Engineer: The target is a bacterial polymerase nucleotidyl transferase domain-containing protein.

Target sequence: MDNPNLTKNQKAALQGYLGILQRNYQDKILQVVLFGSVARGECDQESDIDLLVVLKNGDRRLRDEISMASFDLILKYDVILSPMVMDRETYEWHKRYKDPLYNSIKKDGIDLWMKR

Starting antibody Fv: VH: EVKLQESGGGLVQPGGSLKLSCATSGFTFKRAAMYWVRQTPEKRLEWVAYINHYGNFIYYPDTVKGRFTISRDNAKNTLYLQMSRLKSEDTAMYYCARVRGRVGLDYWGQGTTVTVSS VL: DIVLTQSPSSLSASLGDTITITCHASQNGSAIHSWYQQKPGNIPKLLIYKNSNLHTGVPSRFSGSGSGTGFTLTISSLQPEDIATYYCQQLFRPAITFGGGTKLEIK

Folding the sequences together gives this model.
């Protein structure tokens, strides 16, 4: 991921997290989308790296594992990395109701995931 | 000015329930991860619950897992702790606290006392 | 489970002294430590974050150091307002662990 406004540590953390997802959870993940201020290019070193992670079939244990994995990168690179992990059914409800999350993803979201 | 104010504490019998609230202002609550931390009568500090800013990742120490439920209402800028099956060892001052990224607990509330006695 | 062993549990010192409080983790955790001050009758307040950084408004006579499993809070030129209990904390997210505290008295 090359975002010219990200610090070296932010880039490393994002790449490291995506690497964990690809190595360990690739068959479980439908989509990963960068959103929020980083996706809009309105970021600095204290900005959250907001990621939507949509699971093909979700259970609570899997959502927790994927969320927990982000803490290793947060600590290693001293950044703010904020995954929002949900299953496909939950994300489809956001799409159906066109709520603020969905509108943000549609307007500014950057797809970081290899499509199937 | 950042403000955190807990409420809902009180005296309760063992096995009872209480719901604590933490009203917040002066910061963007929906962007902050939150903890509940308690201080025992022996002055020991213990974390009790964690919730991320989205409210979709929650974690507890084993001592309270299954008995306590953390939740948040980002529209009302309020954090909650539902406590059930209370034990005497749950007697403590309960604080809500903000986590800012990788910085520790930078703002604490004033606390609310929970006393569990037979 | 990480256990933080804080030493000493209590300490009596004179005004102007330099004192050191140590904190040892049972495992090499995140290596990120914070220190808190709790004055009598008050809530805990953040002093040091990310091992050695002073929180806003903390006098420079406070300093933090250490890495791995060993961490130190140093207070130089002790003042009357430094009467407090001091806690270390290791940040291993989402779990956090506190030391048992060091009660500081000044004579």
């Amino acid at each position: 991921m090359d975002n010219p406004n990200l610090t070296k540590n932010q880039k490393a953390a994002l790449q490291g997290y995506l690497g964990i997802l690809q190595r360990n959870y690739q068959d479980k993940i439908l989509q990963v989308v960068l959103f929020g201020s980083v996706a809009r290019g309105e970021c600095d070193q204290e900005s959250d790296i907001d990621l939507l992670v949509v699971l093909k079939n979700g259970d609570r244990r899997l959502r927790d594992e994927i969320s927990m994995a982000s803490f290793d990168l947060i600590l290693k690179y001293d950044v703010i990395l904020s995954p929002m992990v949900m299953d496909r059914e939950t994300y489809e409800w956001h799409k159906r109701y066109k709520d603020p999350l969905y509108n943000s993803i549609k307007k500014d979201g950057i797809d970081l995931w290899m499509k199937r | 000015e950042v403000k955190l104010q807990e409420s809902g504490g009180g005296l309760v019998q063992p096995g009872g329930s209480l719901k604590l609230s933490c009203a917040t202002s002066g910061f963007t609550f929906k962007r902050a991860a939150m903890y509940w931390v308690r201080q025992t009568p022996e002055k020991r500090l213990e974390w009790v619950a964690y919730i991320n800013h989205y409210g979709n990742f929650i974690y507890y120490p084993d001592t309270v897992k299954g008995r306590f439920t953390i939740s948040r209402d980002n529209a009302k800028n309020t954090l909650y702790l539902q406590m059930s099956r209370l034990k005497s060892e749950d007697t403590a001052m309960y604080y809500c606290a903000r986590v800012r990224g990788r910085v520790g607990l930078d703002y604490w509330g004033q606390g609310t006392t929970v006393t569990v006695s037979s | 489970d990480i256990v933080l062993t804080q030493s000493p549990s209590s300490l009596s010192a004179s005004l102007g002294d330099t004192i050191t409080i140590t904190c040892h983790a049972s495992q090499n955790g995140s290596a990120i430590h914070s220190w808190y001050q709790q004055k009598p009758g008050n809530i805990p307040k953040l002093l040091i974050y990310k091992n050695s950084n002073l929180h806003t408004g903390v006098p420079s006579r406070f300093s933090g150091s250490g890495s791995g499993t060993g961490f130190t809070l140093t207070i130089s030129s002790l003042q009357p307002e430094d009467i407090a209990t001091y806690y270390c904390q290791q940040l291993f997210r989402p779990a956090i662990t506190f030391g048992g505290g060091t009660k500081l008295e000044i004579k």

Analyst: Every structure and effect described here comes from a computational model's assessment of the interface, not from measurement.

Engineer: I number each chain sequentially, with H: and L: for the antibody's heavy and light chains and no prefix for the target. What does H:N56D + L:R93L do?

Analyst: The pair is predicted to be helpful. In CDR-H2, H:D56 keeps the hydrogen bond that asparagine makes to the backbone of V85. In CDR-L3, arginine lies against F71, whereas L:L93 reaches both F71 and L75. H:Y54 also picks up a contact with F35. Leucine plausibly suits this hydrophobic helix face better than a charged residue, but neither edit can be credited separately. Both carry forward in the best design so far.

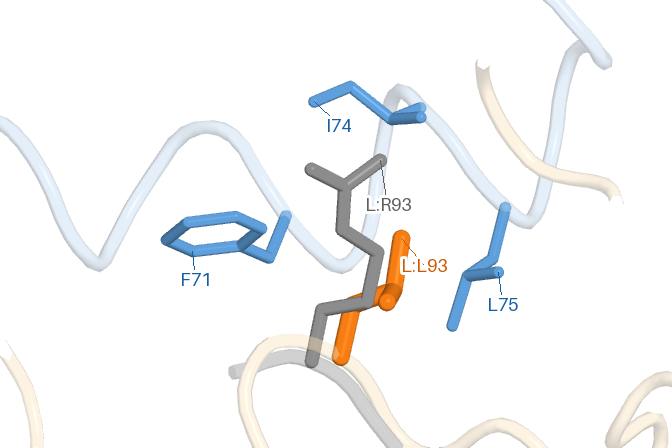
L:R93L beside target residues F71, I74 and L75, with the old side chain in gray, the new one in orange and the target's residues in blue. Throughout, dashed lines are the polar contacts of just the one model drawn; the text follows the consensus of the predictions, so the two can differ.

Engineer: What about H:D56Y?

Analyst: That variant is predicted to bind worse, so aspartate stays. Tyrosine rests against M84 and M86 but gives up the backbone hydrogen bond to V85. Meanwhile, H:Y54 loses its bond to the backbone of S82, and H:Y59 comes away from M68. The bulky ring may be making its contacts at the expense of the rest of CDR-H2.

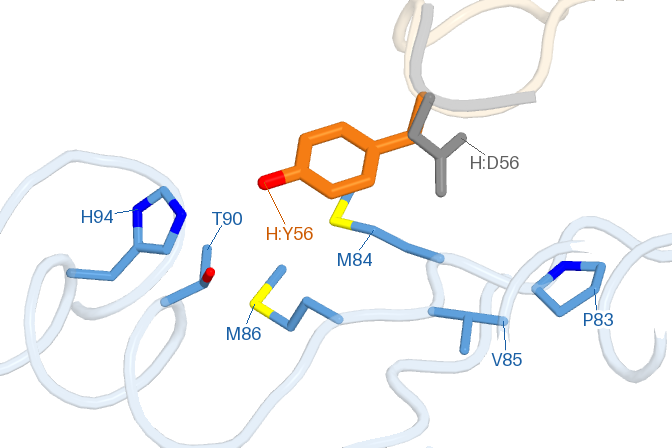
H:D56Y with target residues P83, M84, V85, M86, T90 and H94.

Engineer: How does H:Y59E fare, further along CDR-H2?

Analyst: It is computed to be strongly unfavorable and is dropped. Tyrosine lies against M68, while glutamate finds no lasting contact. A new contact between L:L91 and L75 does not compensate. Methionine often pairs well with aromatic rings, and a carboxylate is probably a poor cover for this nonpolar surface.

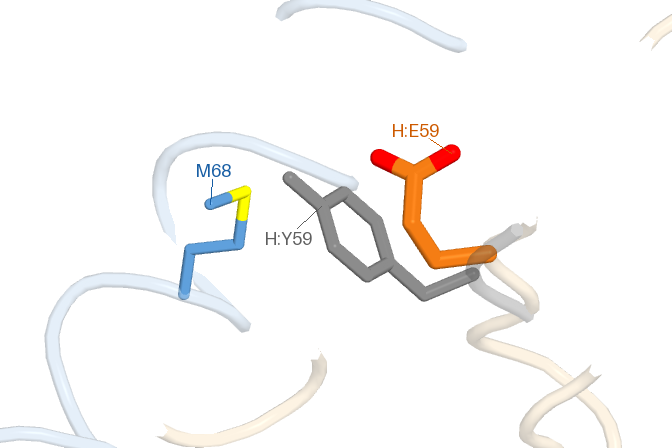
H:Y59E near the target's M68.

Engineer: And L:L93V?

Analyst: By the model, this variant is less likely to bind. Valine meets F71 and L75 just as leucine does, and H:D56 gains a contact with M84, so the contacts alone do not explain the decline. The shorter, beta-branched side chain may fill the space less snugly. Leucine is retained.

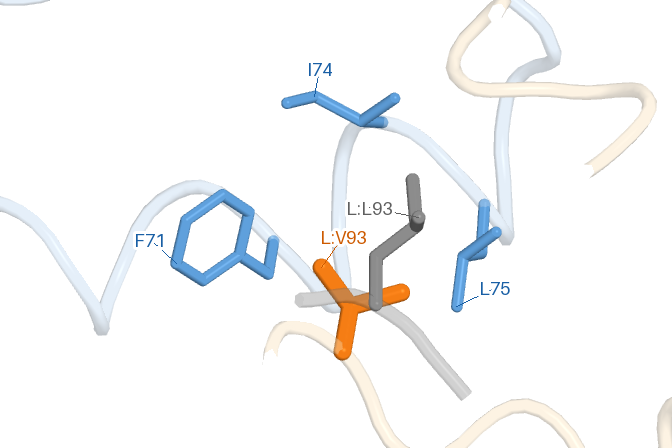
L:L93V with target residues F71, I74 and L75.

Engineer: What happens next door, with L:F92E?

Analyst: The prediction is much worse binding, and phenylalanine stays. This CDR-L3 ring only grazes L75, and glutamate makes no consistent contact. So small a loss hardly accounts for so large an effect. The ring might support the loop's shape, or a negative charge might be unwelcome beside the hydrophobic patch.

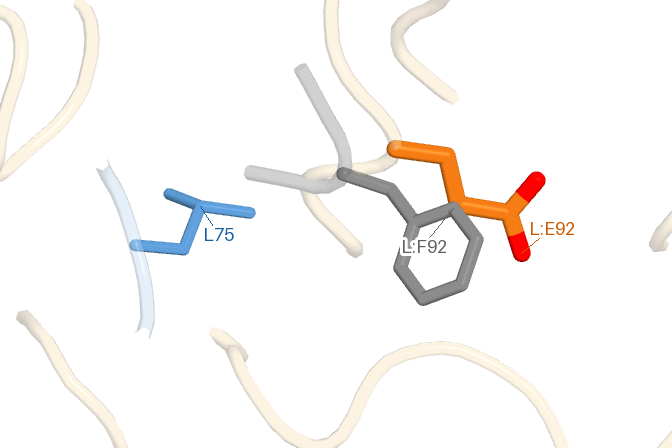
L:F92E near the target's L75.

Engineer: What comes of H:A33W + H:D56S?

Analyst: Together they are computed to be favorable. Alanine in CDR-H1 has no stable contact with the target, but H:W33 reaches F71 and I74. Serine gives up the hydrogen bond to V85 and merely brushes P83, M84 and V85, while H:Y54 loses its backbone bond to S82. The large indole may bury enough hydrophobic surface to outweigh those losses, though no variant isolates it. This becomes the best design so far.

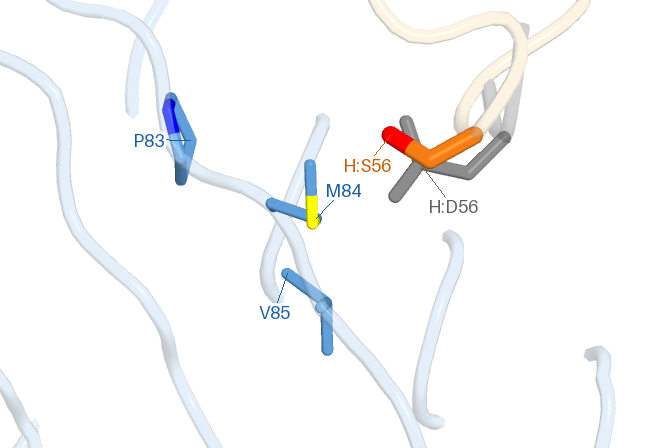
H:D56S alongside target residues P83, M84 and V85.

Engineer: What is the effect of L:I32Y in CDR-L1?

Analyst: It is predicted to be harmless, with no clear benefit. Tyrosine turns isoleucine's glancing contact with L75 into a fuller one, and H:R31 settles against D48. More contact does not automatically improve a design, and the edit is not carried forward.

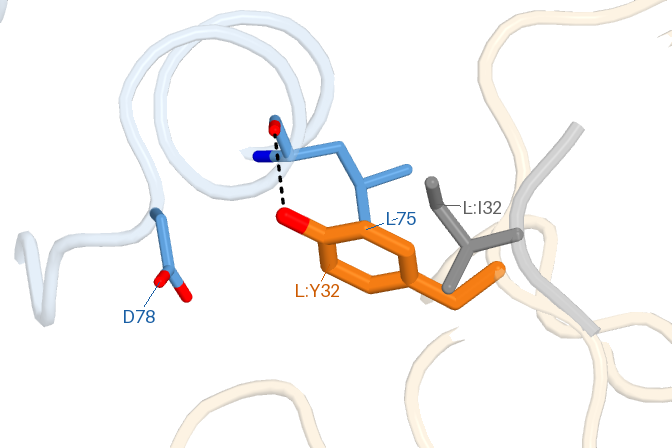
L:I32Y with target residues L75 and D78.

Engineer: How about H:Y54G + L:L93Y?

Analyst: That combination is far less likely to bind, by the model. H:Y54 sits against F35, S82, P83 and M84 and hydrogen-bonds to D50, and glycine keeps none of this. L:Y93 retains F71 but trades L75 for M68.

The whole antibody shifts on the target. H:Y50 and H:F57 lose F71, and H:R102 no longer lies against D78. In return, H:R31 bonds to the backbone of E46, H:H53 bonds to S82, and H:S56 meets M84. Removing an anchoring ring is a plausible cause, but the larger light-chain residue could contribute too. Neither edit is kept.

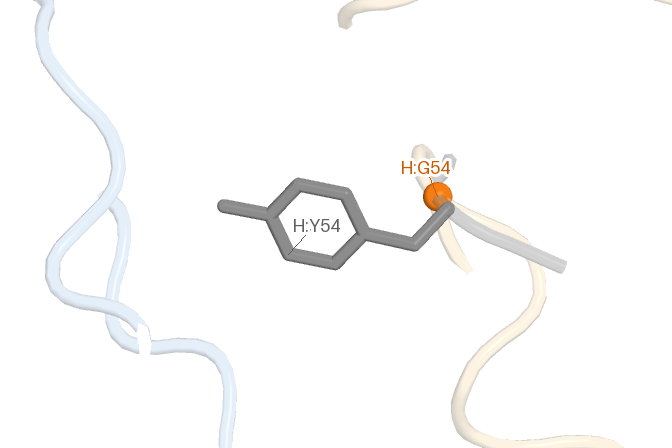
H:Y54G with the old binder laid onto the new pose, and no target residue close enough to be drawn.

Engineer: What does H:H53K do in CDR-H2?

Analyst: This edit is predicted to be helpful. Histidine only skims D48, D50 and S82, whereas lysine forms salt bridges with both aspartates. H:Y54 also regains its bond to the backbone of S82, although H:W33 loses touch with F71. As the sole edit, lysine earns the credit, probably because its reach and dependable positive charge suit the acidic pair better than a mostly neutral histidine. It joins the best design so far.

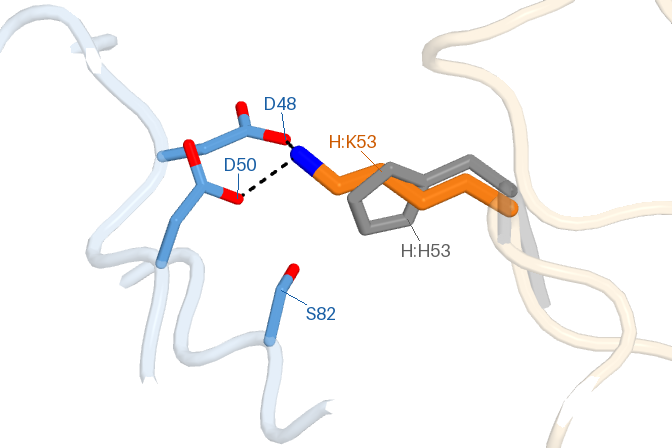
H:H53K with target residues D48, D50 and S82.

Engineer: And H:Y54F + H:S56D?

Analyst: Predicted binding is about the same. Phenylalanine loses the hydrogen bonds to D50 and the S82 backbone, yet its ring still fits against F35, D50, S82, P83 and M84. Aspartate replaces serine's faint contacts with packing against M84 and a bond to the V85 backbone. The changes may offset each other, or each may matter little. The best design so far is unchanged.

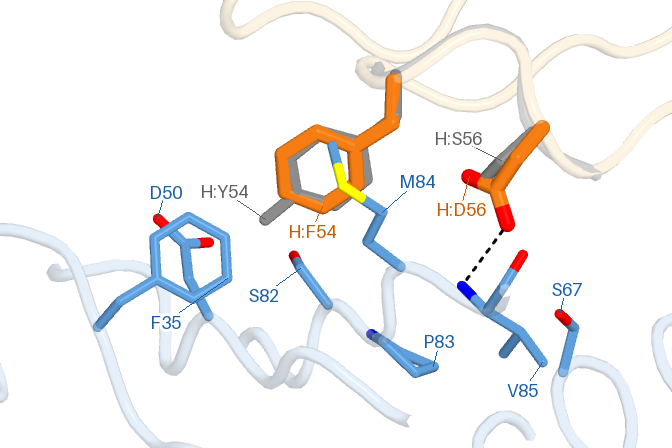
H:Y54F + H:S56D among target residues F35, D50, S67, S82, P83, M84 and V85.

Engineer: Where does H:V103L + L:A31K leave things?

Analyst: The pair is computed to be neutral. In CDR-H3, valine has no regular partner on the target, and leucine just reaches I74 and D78. In CDR-L1, neither alanine nor lysine engages the target consistently. H:W33 recovers F71, while H:R102 loses both its packing and its backbone hydrogen bond with L75. This looks like an even exchange, and neither edit is adopted.

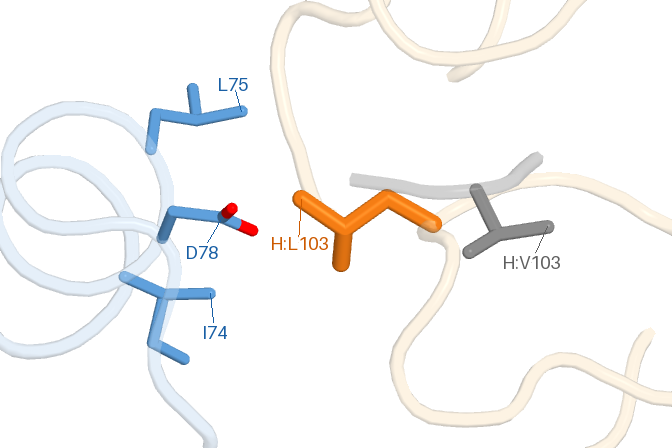
H:V103L near target residues I74, L75 and D78.

Engineer: What if the pairing is H:Y54F + L:A31K?

Analyst: It is predicted to be harmless but no better, so it is left aside. L:K31 again finds no partner, and H:F54 again keeps the ring contacts without the hydrogen bonds. This time there is no H:D56 to compensate, which suggests that the ring of H:Y54 matters more than its hydroxyl.

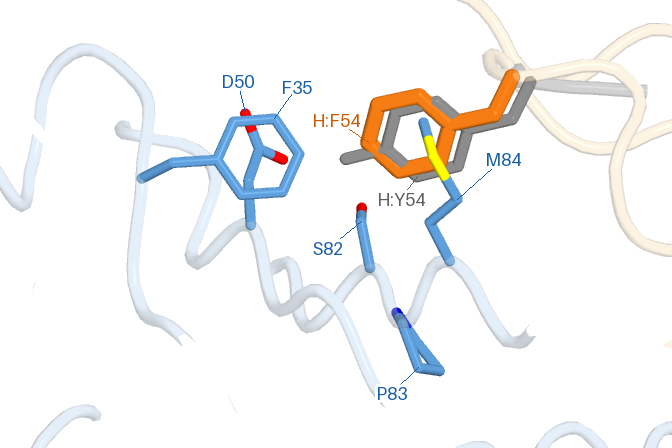
H:Y54F with target residues F35, D50, S82, P83 and M84.

Engineer: How does H:Y59H + H:G101D compare?

Analyst: These edits are predicted to be harmful together. Histidine keeps tyrosine's contact with M68, though with a smaller ring. In CDR-H3, glycine has no steady partner, and the aspartate replacing it puts a negative charge close to E46. Hydrogen bonds to the target's backbone disappear between H:R100 and E46, H:R102 and L75, and H:Y54 and S82, although H:R102 gains contacts with I74, V79 and I80. Charge repulsion is a reasonable suspect, but poorer coverage of M68 could share the blame. Both edits are discarded.

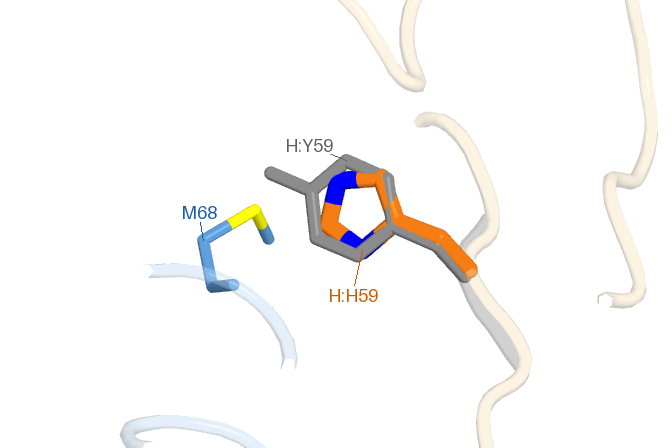
H:Y59H beside the target's M68.

Engineer: What about H:I58Q?

Analyst: By the model, it is about as likely to bind as the best design so far, and it is not retained. Neither side chain holds a contact with the target, even though both neighbours in CDR-H2 do. Elsewhere, L:S30 gains a contact with L75 and H:R100 loses its backbone bond to E46. The position appears to tolerate a polar replacement.

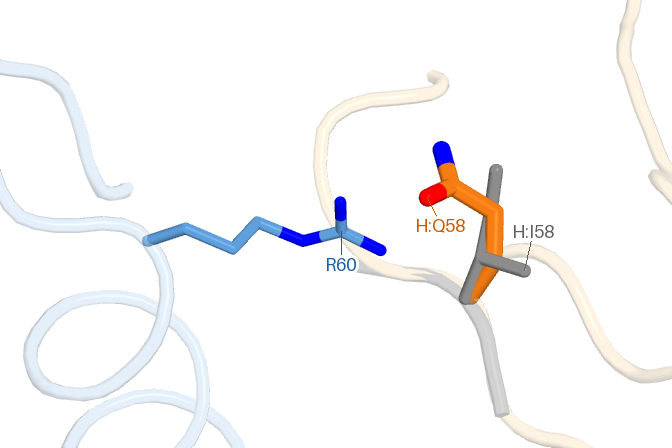
H:I58Q with the target's R60.

Engineer: Which design comes out best overall?

Analyst: The one carrying H:A33W + H:H53K + H:N56S + L:R93L relative to the start. It is predicted to bind far better than the starting antibody, and its interface is modelled with confidence.

Final sequence: VH: EVKLQESGGGLVQPGGSLKLSCATSGFTFKRAWMYWVRQTPEKRLEWVAYINKYGSFIYYPDTVKGRFTISRDNAKNTLYLQMSRLKSEDTAMYYCARVRGRVGLDYWGQGTTVTVSS VL: DIVLTQSPSSLSASLGDTITITCHASQNGSAIHSWYQQKPGNIPKLLIYKNSNLHTGVPSRFSGSGSGTGFTLTISSLQPEDIATYYCQQLFLPAITFGGGTKLEIK

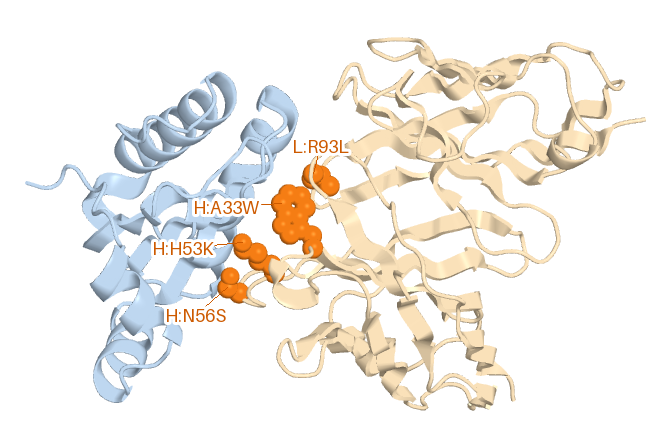
The whole final complex, with the target in pale blue, the binder in pale orange and the side chains that differ from the start as orange spheres.

Engineer: So what does this target want from a binder?

Analyst: The predictions favor aromatic and other nonpolar side chains over the helix face formed by M68, F71, I74 and L75. H:W33, H:Y50, H:F57, H:Y59, L:L93 and L:P94 supply that cover, with leucine preferred to valine at L:93. Against F35 and the strand from S82 to M84, they favor a ring at H:54, either tyrosine or phenylalanine, and a small polar residue at H:56.

The acidic residues appear to call for positive partners. The clearest case is H:K53, which bridges D48 and D50. L:K50 pairs with D78, while H:R100 and H:R102 bond to the backbone at E46 and L75 respectively, though no variant tests these positions.

The predictions argue against glutamate at H:59 or L:92 and a bulky ring at H:56. With less certainty, because the evidence comes from paired edits, they also discourage stripping the ring from H:54 or placing an acid at H:101, close to E46.